The target was a Pseudomonas protein containing the connector region domain of the ATP-dependent RNA helicase HrpB. Its site comprised a helix near the N-terminus, neighboring strands and flanking loops.

Target sequence: MADPEHPRWLGALLALAYPDRVAQQRRPGGAEYRLANGRAALFSETDSLMKQPWLVIADLGSRQGQREERIYLAADFDPVLFDSVLAEQVRQVDQLDWDEREGVLRAERQRKVGELVLSREPLSGLDESARTQALVNLVRRKGLELLPWTPELRQWQARVALLRQLDLEATGASQWPDVSDGALLKGLEQWLQPYLGKVSRLSHFANLELAGIIHNLLPWPLPQRLDELAPIT

Starting sequence of the 76-residue, three-helix minibinder: MSYNTEKAIEILKAAVKRLKEKLEEKKDEDPKIRLEWEEILDGAEELIDAYESEDFEKAKEVLDEILEAAAEYNNN

All structures and effects on binding came from computation rather than experiment. Each round mutated the template, the best binder so far.

## Round 1: positions 3 and 57

The pair p.Tyr3Ile + p.Glu57Arg was predicted to impair binding. Binder Tyr3 had rested against target Pro7, Leu49 and Ala75 and hydrogen-bonded to the backbone of target Asp76, whereas binder Glu57 had no stable contact. Isoleucine's lack of a hydroxyl may have mattered, but the variant could not be placed reliably.

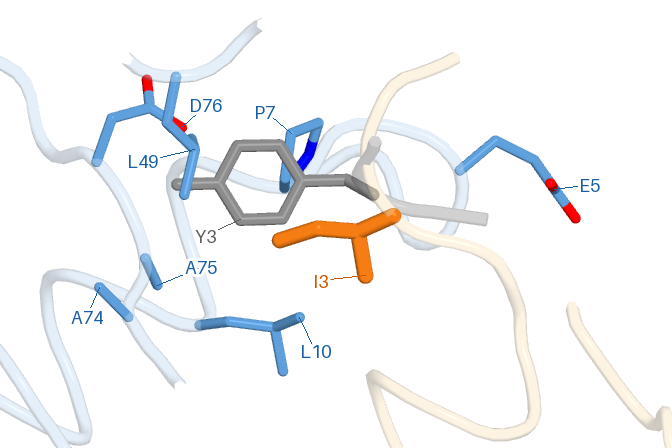
Binder p.Tyr3Ile near target Pro7, Leu49, Ala75 and Asp76, with the old side chain gray, the new one orange and target residues blue. Throughout, dashed lines are the polar contacts of just the one model drawn; the text follows the consensus of the predictions, so the two can differ.

## Round 2: positions 10 and 60

For p.Glu10Tyr + p.Lys60Leu, the calculations suggested a loss of affinity. Binder Glu10 had lain against target Leu73, and binder Lys60 had grazed target Met1. The variant's position was too uncertain to explain the loss.

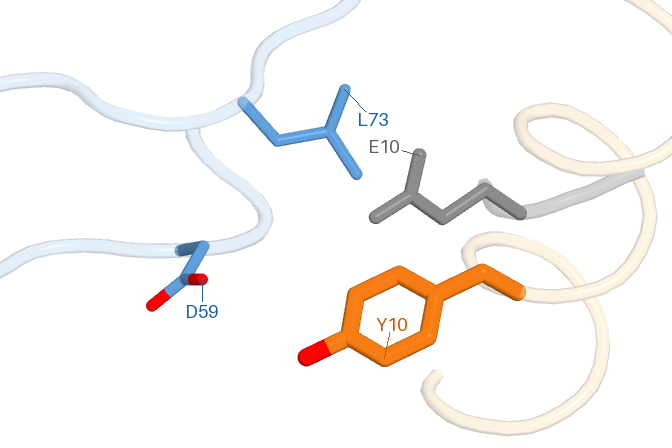
Binder p.Glu10Tyr near target Asp59 and Leu73.

## Round 3: position 14

The p.Ala14Val variant bound far better in the model and became the template. Alanine had only brushed target Tyr18, Ala58 and Leu73, whereas valine packed against the first two. Its additional methyl groups probably filled a hydrophobic hollow.

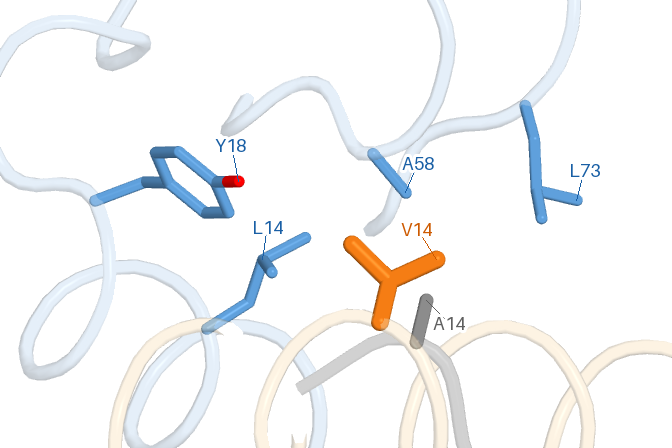
Binder p.Ala14Val among target Leu14, Tyr18, Ala58 and Leu73.

## Round 4: positions 3 and 14

The predicted outcome of p.Tyr3Gln + p.Val14Lys was lower affinity. Binder Tyr3 had no persistent contact in this template, nor did glutamine. Lysine reached target Ala58 but lost Tyr18, suggesting that a long, charged chain fitted poorly, although it was not tested alone.

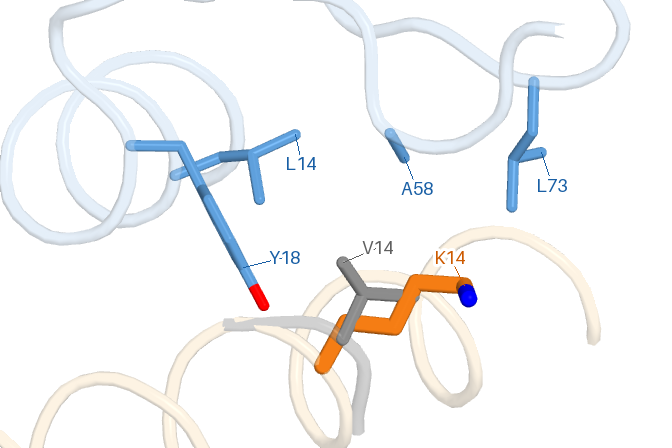
Binder p.Val14Lys among target Leu14, Tyr18, Ala58 and Leu73.

## Round 5: position 60

With p.Lys60Pro, the binder was expected to track the template closely. Proline gave up lysine's packing against target Met1 and Pro4, and binder Tyr51 lost its hydrogen bond to the backbone of that Pro4. These contacts apparently contributed little, and the template was retained.

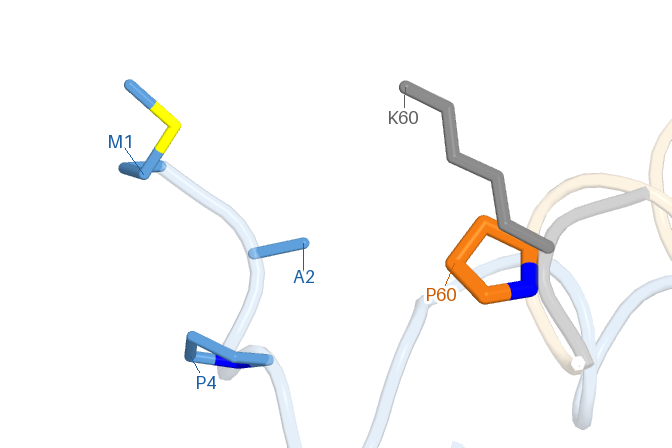
Binder p.Lys60Pro near target Met1, Ala2 and Pro4.

## Round 6: positions 11 and 64

The combination p.Ile11Ser + p.Asp64Met was a large setback for predicted binding. Binder Ile11 had nestled among target Leu10, Leu14 and Leu73, while binder Asp64 had scarcely reached target Ala2. Small, polar serine plausibly left the leucine cluster unfilled, but no dependable pose emerged and methionine may have contributed.

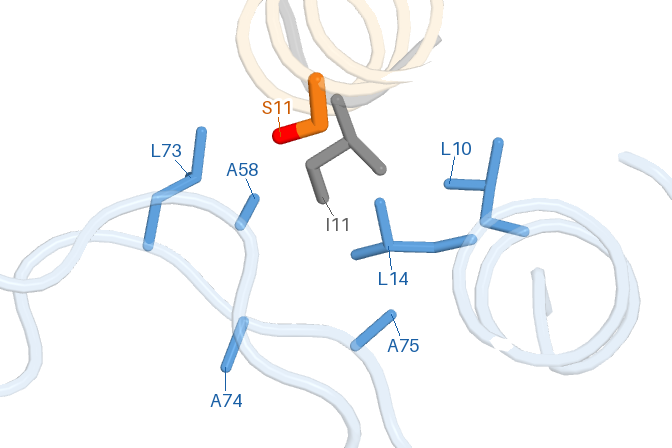
Binder p.Ile11Ser, with the variant superimposed on the earlier pose, near target Leu10, Leu14 and Leu73.

## Round 7: positions 3 and 11

When modeled, p.Tyr3Met + p.Ile11Leu appeared to weaken binding. Neither residue at position 3 held a contact, and leucine met the same three target leucines as isoleucine. The contacts thus left the loss unexplained, though altered branching may have worsened the fit.

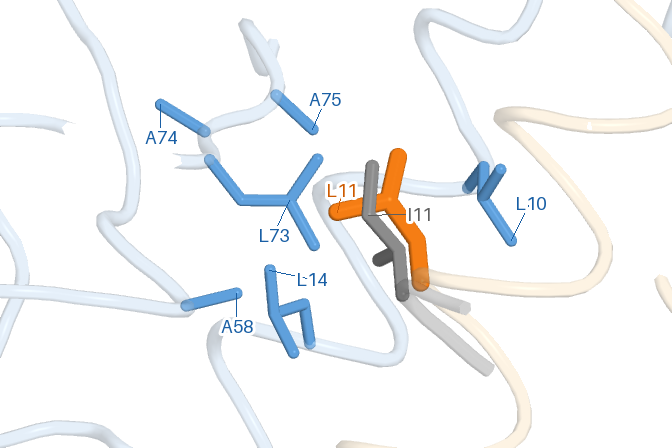
Binder p.Ile11Leu beside target Leu10, Leu14 and Leu73.

## Round 8: positions 10 and 63

For p.Glu10Ile + p.Leu63Asn, the calculations indicated no real difference, and the template stood. Isoleucine kept glutamate's contact with target Leu73. Asparagine lost leucine's contact with target Ala2 but stayed against target Trp9, adding a hydrogen bond to it.

Elsewhere, binder Ser2 and Thr5 formed hydrogen bonds to target Glu5, and binder Leu19 reached target Leu16. Binder Val14 and Tyr51 lost their packing against target Ala58 and Trp9, respectively, perhaps offsetting those gains.

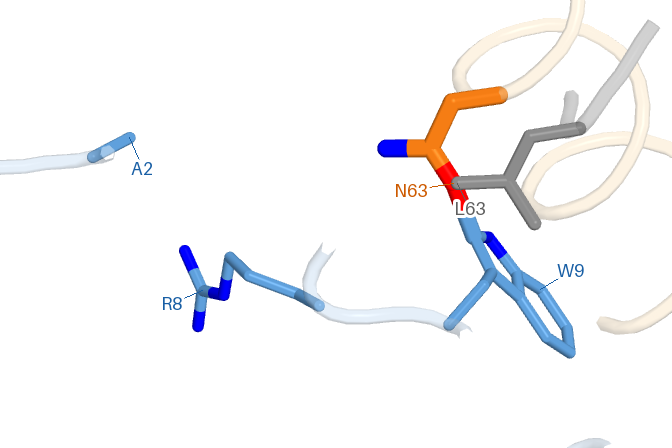
Binder p.Leu63Asn near target Ala2, Arg8 and Trp9.

## Round 9: position 8

The p.Ala8Glu variant bound no differently in the model and was not kept. Like alanine, glutamate touched target Leu10, presumably through its aliphatic portion. Binder Ile11 gained contact with target Ala58, while binder Tyr51 lost its hydrogen bond.

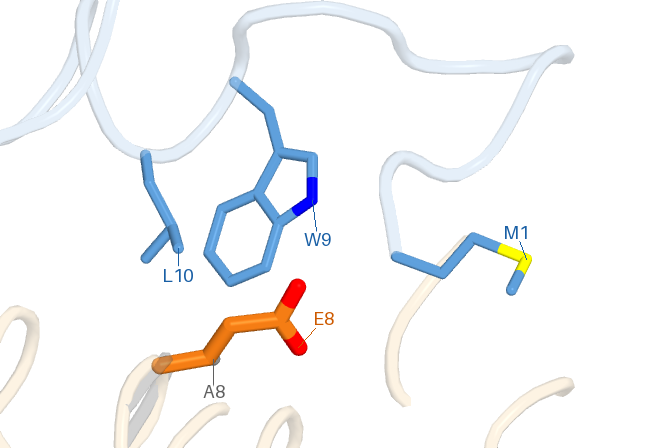
Binder p.Ala8Glu near target Met1, Trp9 and Leu10.

## Round 10: position 63

The prediction for p.Leu63Glu was essentially unchanged affinity, leaving the template in place. Glutamate kept leucine's packing against target Trp9 but lost target Ala2, and the hydrogen bond from binder Tyr51 again disappeared. A large hydrophobic residue seemed unnecessary here.

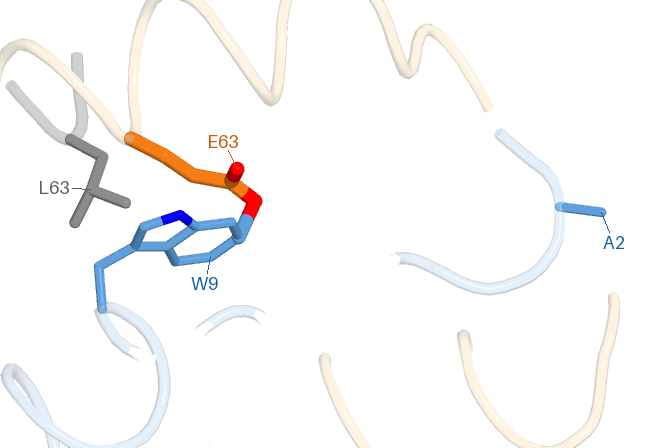
Binder p.Leu63Glu near target Ala2 and Trp9.

## Round 11: positions 4 and 10

Carrying p.Asn4Ala + p.Glu10Arg, the binder was expected to outbind the template, which it replaced. Neither residue at position 4 engaged the target consistently, and arginine lay against target Leu73 as glutamate had. Charge reversal or alanine's helix preference may have helped, but the contacts revealed no cause and neither mutation was isolated.

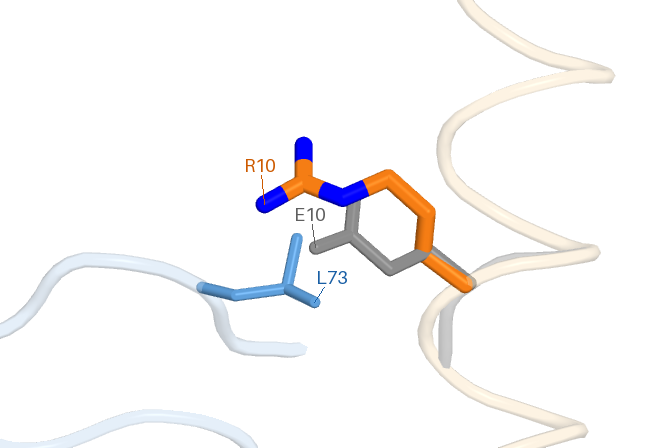
Binder p.Glu10Arg beside target Leu73.

## Round 12: positions 12 and 74

The pair p.Leu12Arg + p.Asn74Ile proved unfavorable for computed binding. Arginine lost leucine's contact with target Leu10. Asparagine had packed against target Val85 and hydrogen-bonded to its backbone, which isoleucine's side chain could not do; it met target Leu16 instead. The pose shifted and binder Tyr51 lost its hydrogen bond, so several changes could have been responsible.

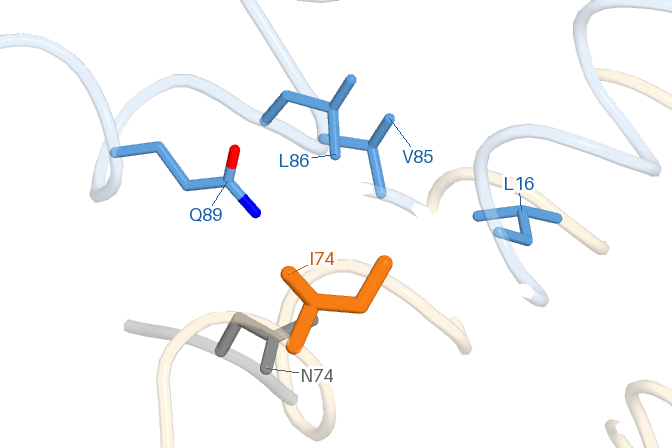
Binder p.Asn74Ile near target Leu16 and Val85, with the old binder superimposed on the new pose.

## Round 13: position 19

In the model, p.Leu19His appeared to impair binding. Histidine kept leucine's contact with target Ala17 and added target Leu16, but its polar ring probably suited this nonpolar surface less well. Binder Tyr51 also lost its hydrogen bond, although that had been tolerated earlier.

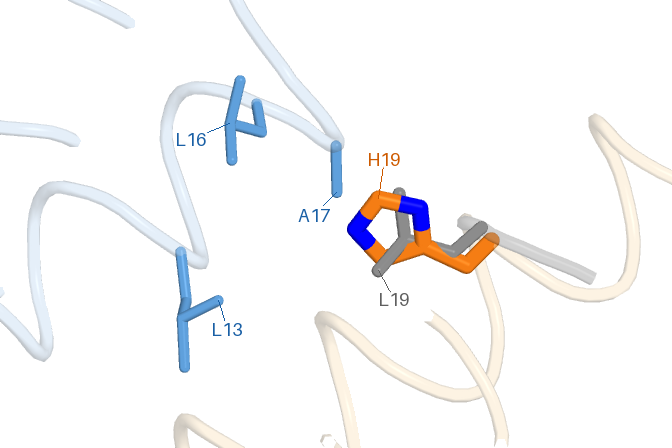
Binder p.Leu19His near target Leu13, Leu16 and Ala17.

## Round 14: position 11

For p.Ile11Phe, the calculations pointed to a large loss of affinity. Isoleucine had fitted among target Leu10, Leu14 and Leu73, whereas the variant had no credible placement. The rigid ring was probably too bulky, implying that shape mattered alongside hydrophobicity.

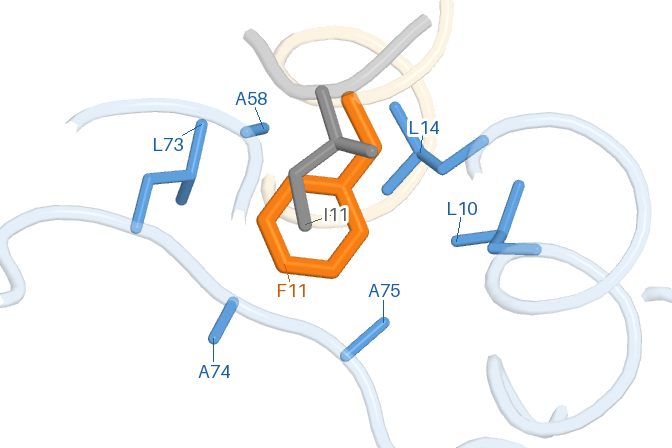
Binder p.Ile11Phe near target Leu10, Leu14 and Leu73.

## Round 15: position 63

The p.Leu63Ala variant bound better in the model and became the template. Alanine preserved leucine's contact with target Trp9. Binder Leu67 gained contact with target Ala12, while binder Ala8 lost target Leu10. Since the larger asparagine and glutamate had brought no gain in earlier templates, alanine's small size may have let the third helix settle closer.

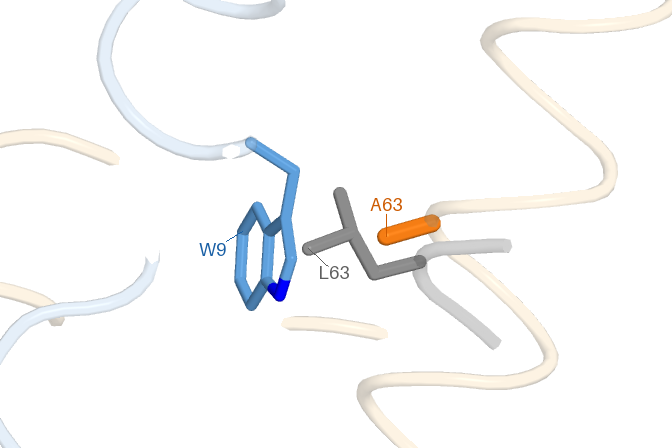
Binder p.Leu63Ala beside target Trp9.

The best design overall carried p.Asn4Ala + p.Glu10Arg + p.Ala14Val + p.Leu63Ala. Its interface was modeled with confidence, and its predicted binding far exceeded that of the starting design.

Final sequence: MSYATEKAIRILKVAVKRLKEKLEEKKDEDPKIRLEWEEILDGAEELIDAYESEDFEKAKEVADEILEAAAEYNNN

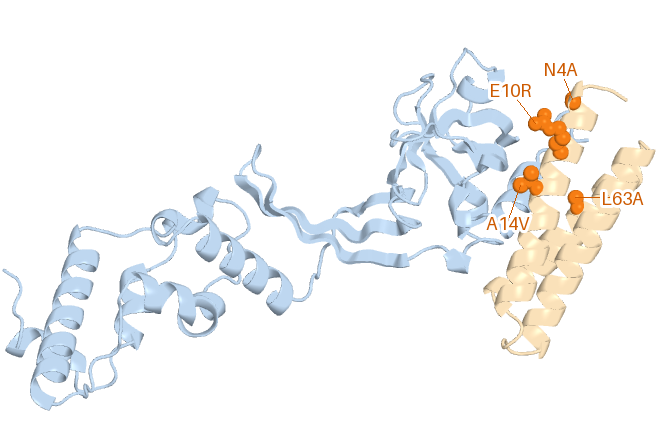
The final complex, with the target pale blue, the binder pale orange and side chains differing from the start as orange spheres.

Taken together, the predictions favored closely fitted aliphatic side chains on the binder's first helix: Ile11 among target Leu10, Leu14 and Leu73, Val14 against target Tyr18 and Ala58, and Leu19 against target Ala17. Around target Trp9, they favored a small Ala63 alongside binder Leu47, Tyr51 and Leu67, which were never varied. Binder Ala4 and Arg10 were supported only jointly, as was retaining binder Leu12 and Asn74, the latter hydrogen-bonded to the backbone of target Val85. Binder positions 8 and 60 tolerated the single substitutions tried.

The predictions argued against an aromatic ring at binder position 11 and histidine at 19. Less certainly, because they came in pairs, they disfavored serine or leucine at 11, lysine at 14, and replacing binder Tyr3.